Nanobody designs against a PqqD family peptide modification chaperone

The target, a PqqD family peptide modification chaperone from Acidobacteriota: MTPDSIPQMTPGYRLHPIQDVVLIPEGVLELSGPSRDILLEVDGKRTVREIVHHLAAKYEGADENEMLDDVVALLGRLAERGVLQG

The starting nanobody (both chains are numbered sequentially): QVQLVESGGGLVQAGASLRLSCAASGSVDFLAYIIPGWYRQAPGKQRELVAAIRILPAVRNYADSVKGRFTISRDRAKNMVYLQMNSLKPEDTAVYYCNFTQKLGDRRTESWGQGTQVTVSS

The two are predicted to dock like this:
């Protein structure tokens, strides 16, 4: 996962509407830290950089470069767990 | 288990600076933590928030009494959180604790260090 990657949910995987879990064919996959907030922005259309820019604009005082590093790492871990196509 | 160890405290004169460090060790997944922070407790007072950093959004919050003087920062690669304390006042005298709040699913857990003493003489 890089800043220019375009993340997309694995087909058949759905983010739970309320809880910090992903619904998968085998059951549920628990999300850690801020993963749900990031997955809400994943649409298969925007790059990681565009997603982070959007998120940073919502919050006064957000550090966009620090967010980008964290989001790239977090999305990479989700891809390793099969949540994202990669 | 995550273990937190604070360091960098000491006795200083008013107007001086100190840098506190919080080292996280053990089974650390820094991206599982949502709020690293520093708290302090003066004798006879309740523990109060000094500074916190949210992982997402990457936003820093400070107690009004320390704004402009204290800066929280982190180094994810080293599992470190720092508190730079400038222009120290006698009112800043306290035991300083670092805290990590972890979130897994809908569960939250907190880890606390044992604290480091900061004493500011007039």
């Amino acid at each position: 996962m890089t800043p220019d990657s375009i993340p997309q949910m694995t087909p058949g995987y759905r983010l739970h509407p309320i809880q910090d879990v992903v619904l998968i064919p085998e059951g549920v996959l628990e999300l850690s830290g801020p993963s749900r907030d990031i997955l809400l922005e994943v649409d298969g259309k925007r790059t990681v950089r565009e997603i982070v820019h959007h998120l940073a604009a919502k919050y006064e005082g957000a550090d966009e470069n620090e967010m980008l590093d964290d989001v790239v790492a977090l999305l990479g871990r989700l891809a390793e767990r099969g949540v994202l196509q990669g | 288990q995550v273990q937190l160890v604070e360091s960098g405290g000491g006795l200083v004169q008013a107007g001086a600076s100190l840098r506190l460090s919080c080292a996280a060790s053990g089974s650390v997944d820094f991206l599982a933590y949502i709020i690293p922070g520093w708290y302090r407790q003066a004798p006879g007072k309740q523990r109060e928030l000094v500074a916190a950093i949210r992982i997402l959004p990457a936003v820093r919050n400070y107690a009004d009494s320390v704004k402009g003087r204290f800066t929280i920062s982190r180094d994810r690669a080293k599992n470190m959180v720092y508190l730079q304390m400038n222009s120290l006042k006698p009112e800043d005298t306290a035991v300083y604790y670092c805290n990590f709040t972890q979130k897994l699913g809908d569960r939250r857990t907190e880890s606390w260090g044992q604290g480091t003493q900061v004493t500011v003489s007039s």

All structures and binding effects described here were computed, not measured.

Design 1. Asp29His + Asp106Glu changed two acidic residues of the starting nanobody, the first incumbent. Asp29 in CDR1 had formed a salt bridge with target Arg77, while Asp106 in CDR3 had touched target Gln19 and hydrogen-bonded to the backbone of Asp20. The variant was predicted to perform worse than the incumbent. No reliable pose emerged, so neither replacement could be singled out.

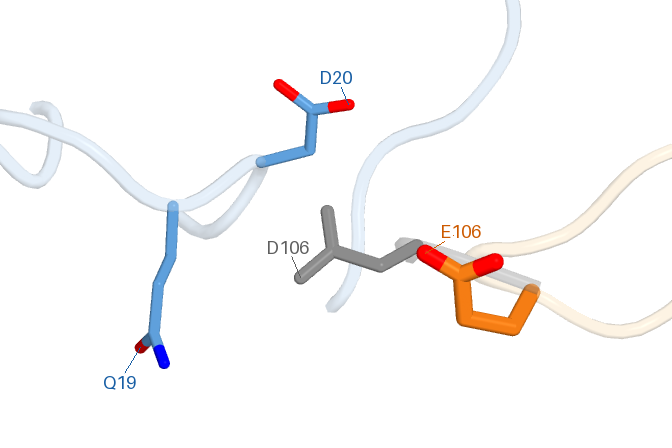
Asp106Glu beside target Gln19 and Asp20, with the old side chain gray, the new one orange and target residues blue. In every panel, a dashed line is a polar contact in that particular model; the discussion ignores those that don't recur across predictions.

Design 2. Asp29Glu + Ile55Lys + Leu56Asn altered the partner of target Arg77 and two CDR2 residues. Ile55 had grazed target Pro34 and Asp70, and Leu56 had rested against target Pro34, Ile38 and Met67. The predicted effect on binding was a large reduction. The pose was uncertain, but placing polar side chains at this hydrophobic patch may have been costly.

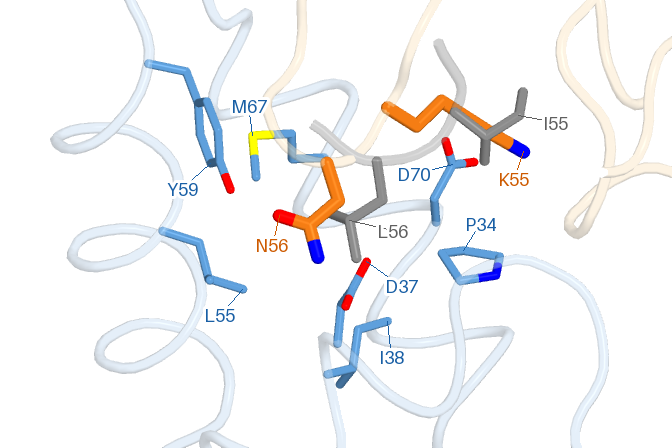
Leu56Asn and Ile55Lys, overlaid on the earlier pose, near target Pro34, Ile38, Met67 and Asp70.

Design 3. Leu31Gly removed a CDR1 side chain that had lain along a target helix, against Asp70, Ala73, Leu74 and Arg77. It worsened predicted binding. Although the model gave no dependable pose, this lone replacement showed that the position mattered, probably because leucine buried nonpolar surface that glycine could not.

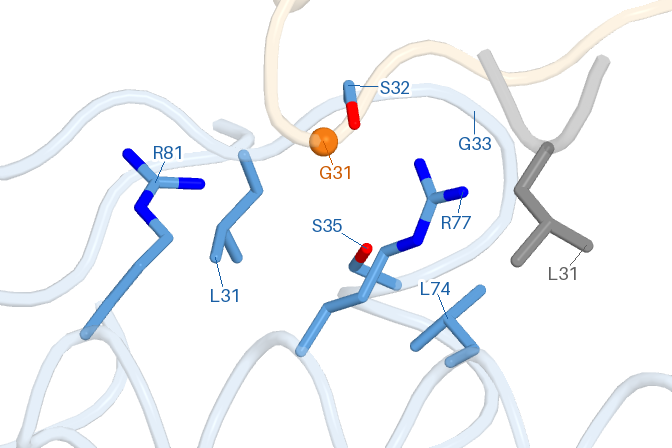
Leu31Gly, overlaid on the earlier pose, near target Ser32, Leu74 and Arg77.

Design 4. Ala32Pro + Asp106Leu replaced a CDR1 alanine that had brushed target Ser32 and Gly33, along with the aspartate beside target Gln19 and Asp20. When the pair entered the incumbent, predicted binding declined. The complex could not be placed with confidence. Proline restricts the backbone and leucine has no hydrogen-bonding side chain, so either could have contributed.

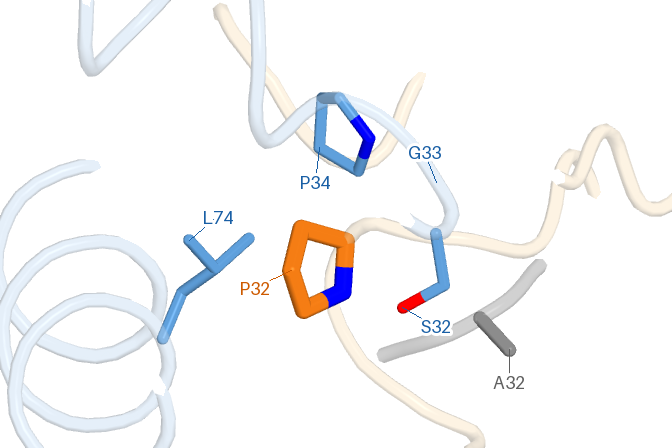
Ala32Pro, overlaid on the earlier pose, near target Ser32, Gly33 and Pro34.

Design 5. Asp29Gln + Leu104Thr + Asp106Ala neutralized the aspartates facing target Arg77 and Asp20, and shortened a CDR3 leucine that had leaned on target Ser32. Adding them was expected to make binding weaker, and no trustworthy pose resulted. Removing the like charge near target Asp20 was evidently not enough to help this combination.

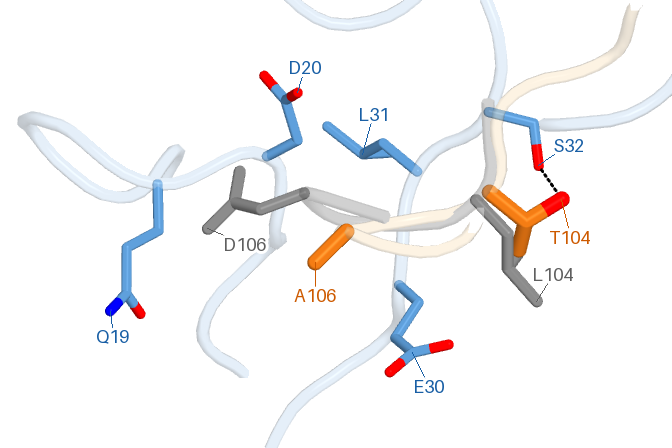
Leu104Thr and Asp106Ala near target Gln19, Asp20, Glu30 and Ser32.

Design 6. Leu31Asn + Leu56Lys + Arg60His changed the leucines lying on target Leu74 and Ile38, respectively, and the CDR2 arginine paired with target Glu66. The variant was predicted to perform far worse than the incumbent. Its pose was unresolved. Two hydrophobic contacts and a salt bridge had been put at risk together, which plausibly explained the size of the loss.

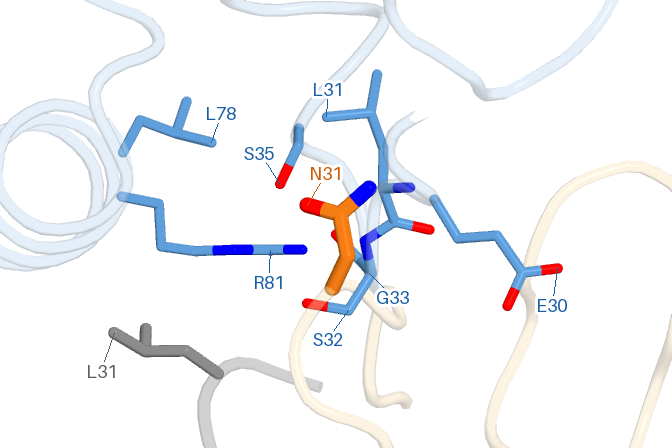
Leu31Asn, overlaid on the earlier pose, near target Leu31, Ser32, Ser35 and Leu78.

Design 7. Leu31Ser + Ile55Lys revisited the leucine on the target's Asp70 to Arg77 stretch and the isoleucine at the edge of target Pro34 and Asp70. The computed effect on binding was a large reduction, with no credible pose. Serine, like glycine, probably left the helix uncovered. Lysine at binder position 55 had now featured in two steep losses, though never alone.

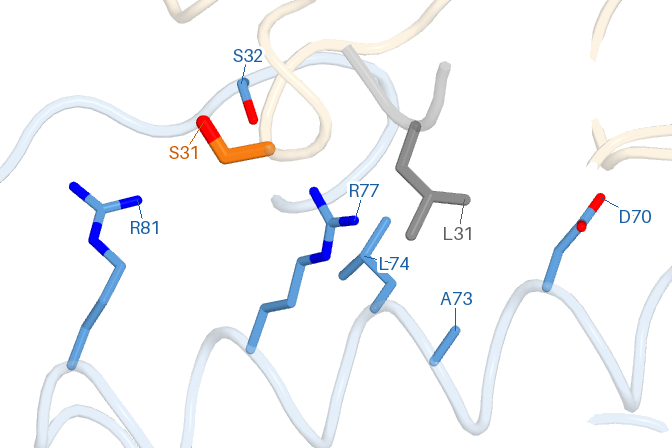
Leu31Ser, overlaid on the earlier pose, near target Asp70, Ala73, Leu74 and Arg77.

Design 8. Pro57Val + Gln102Ala replaced a CDR2 proline that had sat against target Tyr59 and Met67, and a CDR3 glutamine with no lasting target contact. The pair improved predicted binding and became the incumbent. Val57 kept both partners, Ala102 made no steady contact, and binder Leu56 traded target Met67 for Asp37. Valine may have let the loop settle differently while staying nonpolar, but its contribution was not isolated.

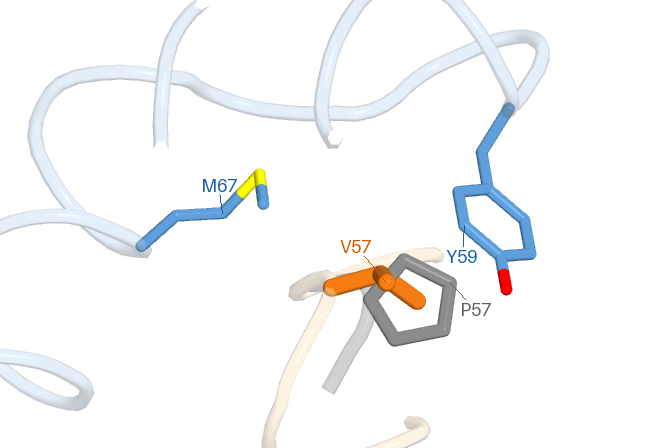
Pro57Val beside target Tyr59 and Met67.

Design 9. Ile55Thr + Val57Phe altered the light contact with target Pro34 and Asp70 and the valine on target Tyr59 and Met67. With these introduced, predicted binding declined relative to the incumbent. Thr55 remained peripheral, Phe57 additionally reached target Asp37, and binder Leu56 moved from Asp37 to target Val71. The ring may have crowded the loop; touching more residues did not ensure a better fit.

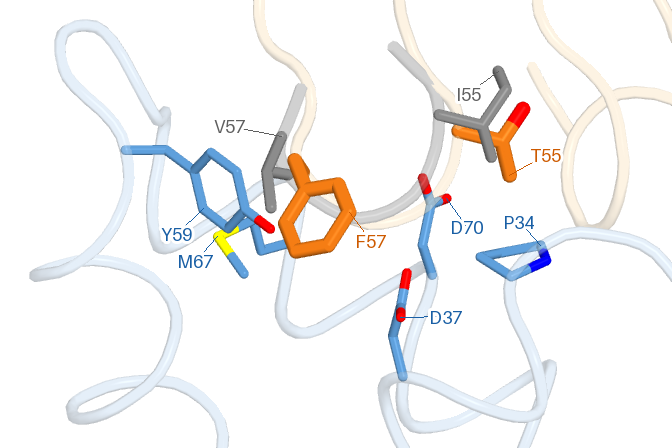
Val57Phe and Ile55Thr near target Pro34, Asp37, Tyr59, Met67 and Asp70.

Design 10. Arg54Leu + Val57Leu changed a CDR2 arginine that had skimmed target Tyr59, and the valine against Tyr59 and Met67. Adding them was expected to make binding weaker. Leu54 made no steady contact, and Leu57 exchanged target Met67 for Pro34. CDR1 also shifted: Phe30 met target Arg77 and Arg81, Asp29 lost its salt bridge, and binder Leu31 left target Ala73 and Leu74 for Leu29. A larger residue at position 57 may again have disturbed the fit.

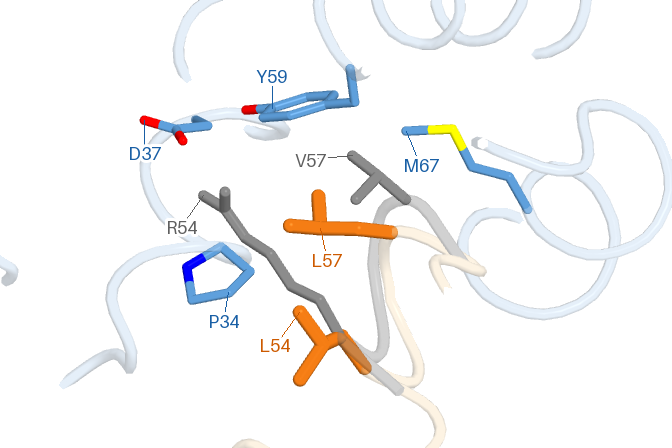
Val57Leu and Arg54Leu near target Pro34, Tyr59 and Met67.

Design 11. Ala32Asn + Leu104Met replaced the alanine just reaching target Ser32 and Gly33, and the leucine resting on Ser32. The variant was predicted to perform on par with the incumbent, which was retained. Asn32 hydrogen-bonded to target Ser32 and Arg77, and Met104 preserved the leucine's contact. The new bonds perhaps only repaid the cost of stripping water from polar groups.

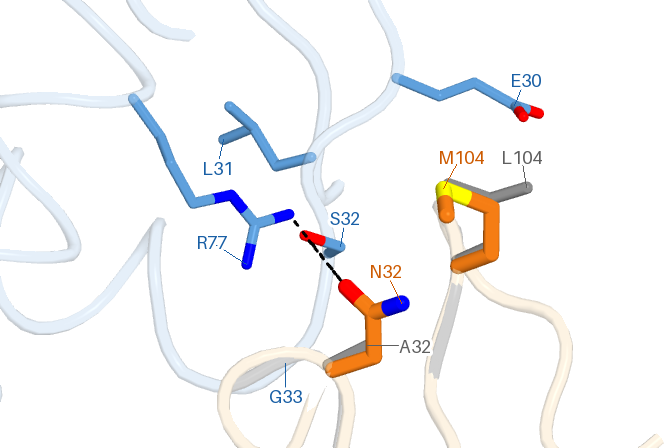
Leu104Met and Ala32Asn near target Ser32, Gly33 and Arg77.

Design 12. Leu31Val + Ile55Gln + Leu56Met changed the leucine along the target's Leu74 helix, the isoleucine grazing target Pro34 and Asp70, and the leucine on target Pro34, Asp37 and Ile38. The predicted effect on binding was a reduction. Val31 lost the helix packing and made a backbone hydrogen bond to target Ser32, while Gln55 stayed marginal. Met56 touched target Pro34 and Leu74, and its backbone bonded to Asp70. The salt bridges to target Arg77 and Asp20 disappeared. Valine may have been too short to substitute for leucine.

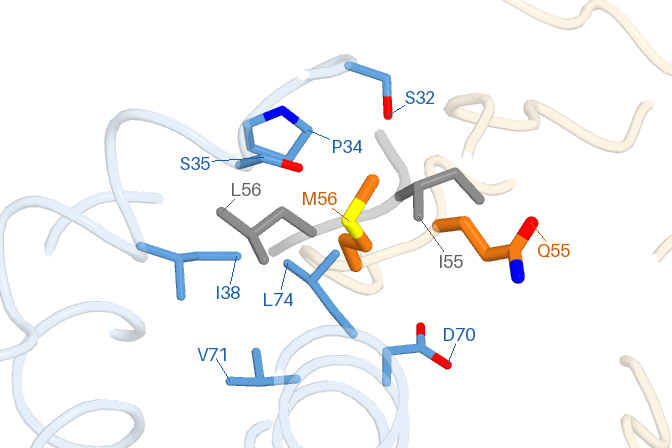
Leu56Met and Ile55Gln near target Pro34, Ile38, Asp70 and Leu74.

Design 13. Ile34Arg + Ala58Ser replaced a CDR1 isoleucine on target Gly33 and a CDR2 alanine against target Glu66. The pair improved predicted binding and became the incumbent. Arg34 kept target Gly33, added Pro34 and formed a salt bridge with Asp37, while Ser58 gained a hydrogen bond to target Glu66. Each supplied a partner for an acidic side chain, so either or both could have helped.

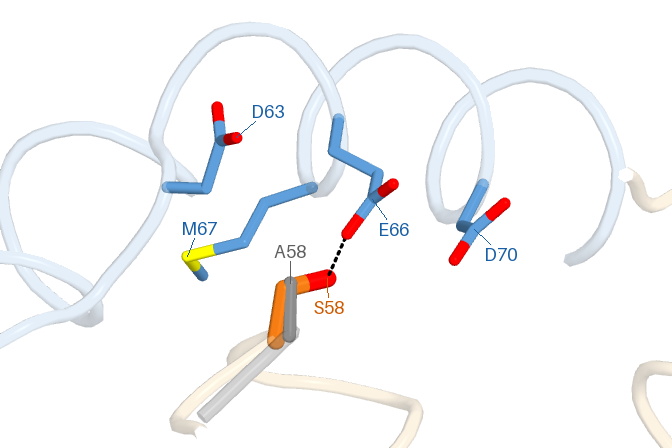
Ala58Ser near target Asp63, Glu66 and Met67.

Design 14. Tyr33Glu + Lys103Arg + Thr109Ser spanned CDR1 and CDR3. Tyr33 had only grazed target Pro34, Lys103 had made a salt bridge to target Asp20 and a backbone hydrogen bond to Gly33, and Thr109 had no stable contact. With all three introduced, predicted binding improved, giving a new incumbent. Glu33 settled against target Pro34, Arg103 merely brushed target Ser32, and Ser109 stayed clear. Binder Phe30 gained target Leu74, Arg77 and Leu78, while binder Leu31 left target Asp70 and Leu74, and Asp29 lost its salt bridge. The phenylalanine's packing may have outweighed the lost charge pairs.

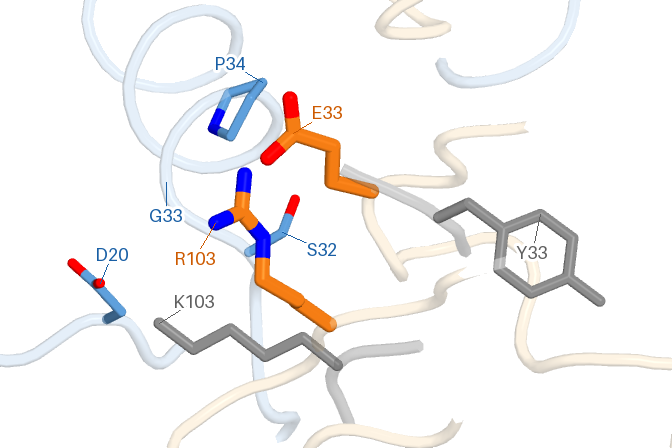
Lys103Arg and Tyr33Glu near target Asp20, Ser32, Gly33 and Pro34.

Design 15. Phe30Leu + Val57Thr changed the ring covering target Leu74, Arg77, Leu78 and Arg81, and the valine then touching target Tyr59. Adding them was expected to make binding no different, and the incumbent stayed. Leu30 reached only target Ala73 and Arg77, whereas Thr57 touched target Pro34 and Tyr59, and binder Ser58 shifted from target Glu66 toward Ala62. Threonine's valine-like shape may have suited the site, but the contacts did not explain why losing the ring was tolerated.

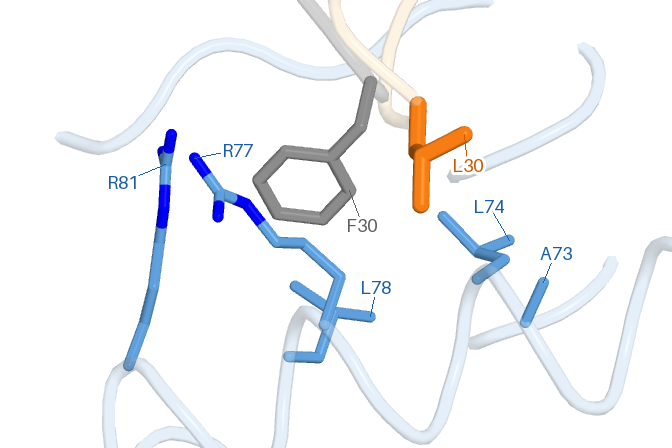
Phe30Leu near target Ala73, Leu74, Arg77, Leu78 and Arg81.

Design 16. Glu33Asp shortened the acidic side chain lying against target Pro34. The variant was predicted to perform better than the incumbent and replaced it. Asp33 kept that contact and added a backbone hydrogen bond to target Ser32. Binder Leu31 gained target Ser35 and Leu74, Arg54 reached target Pro34, and Leu56 left target Asp70. With the charge unchanged, the shorter side chain probably let CDR1 sit more snugly.

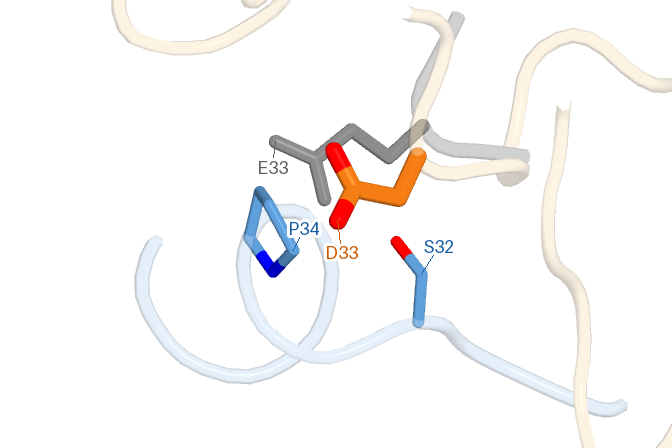
Glu33Asp beside target Ser32 and Pro34.

Design 16 was the best overall, with a confidently modelled interface and far better predicted binding than the start. It carried Tyr33Asp + Ile34Arg + Pro57Val + Ala58Ser + Gln102Ala + Lys103Arg + Thr109Ser.

Its sequence: QVQLVESGGGLVQAGASLRLSCAASGSVDFLADRIPGWYRQAPGKQRELVAAIRILVSVRNYADSVKGRFTISRDRAKNMVYLQMNSLKPEDTAVYYCNFTARLGDRRSESWGQGTQVTVSS

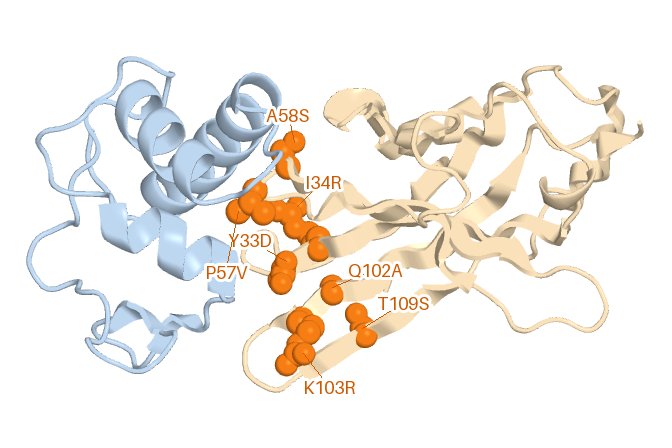
The final complex, with the target pale blue, the binder pale orange and side chains that differ from the start as orange spheres.

The predictions favored a hydrophobic center. Binder Leu31 covered target Leu29, Leu31, Ser35, Leu74 and Leu78, and binder Leu56 covered target Pro34, Ser35, Ile38 and Leu74. Beside them, Phe30 lay on the target's Leu74 to Arg81 stretch, although leucine was tolerated there in one combination. Binder position 57 suited a compact, branched side chain near target Tyr59 and Met67, and position 33 favored aspartate over glutamate beside target Pro34.

Around this center, the models favored partners for the target's acids: Ser58 and Arg60 for Glu66, framework Arg74 and Arg76 for Asp70, and Arg107 for Glu30, though none was tested alone. Backbone hydrogen bonds joined binder Ser58 to target Asp63 and binder Gly105 to target Leu31. The salt bridges to target Arg77, Asp20 and Asp37 were absent from the final interface and appeared dispensable.

The predictions argued against shrinking binder Leu31 or making it polar. More tentatively, because these replacements came in groups, they disfavored polar residues at binder position 56, lysine at 55 and side chains bulkier than valine at 57.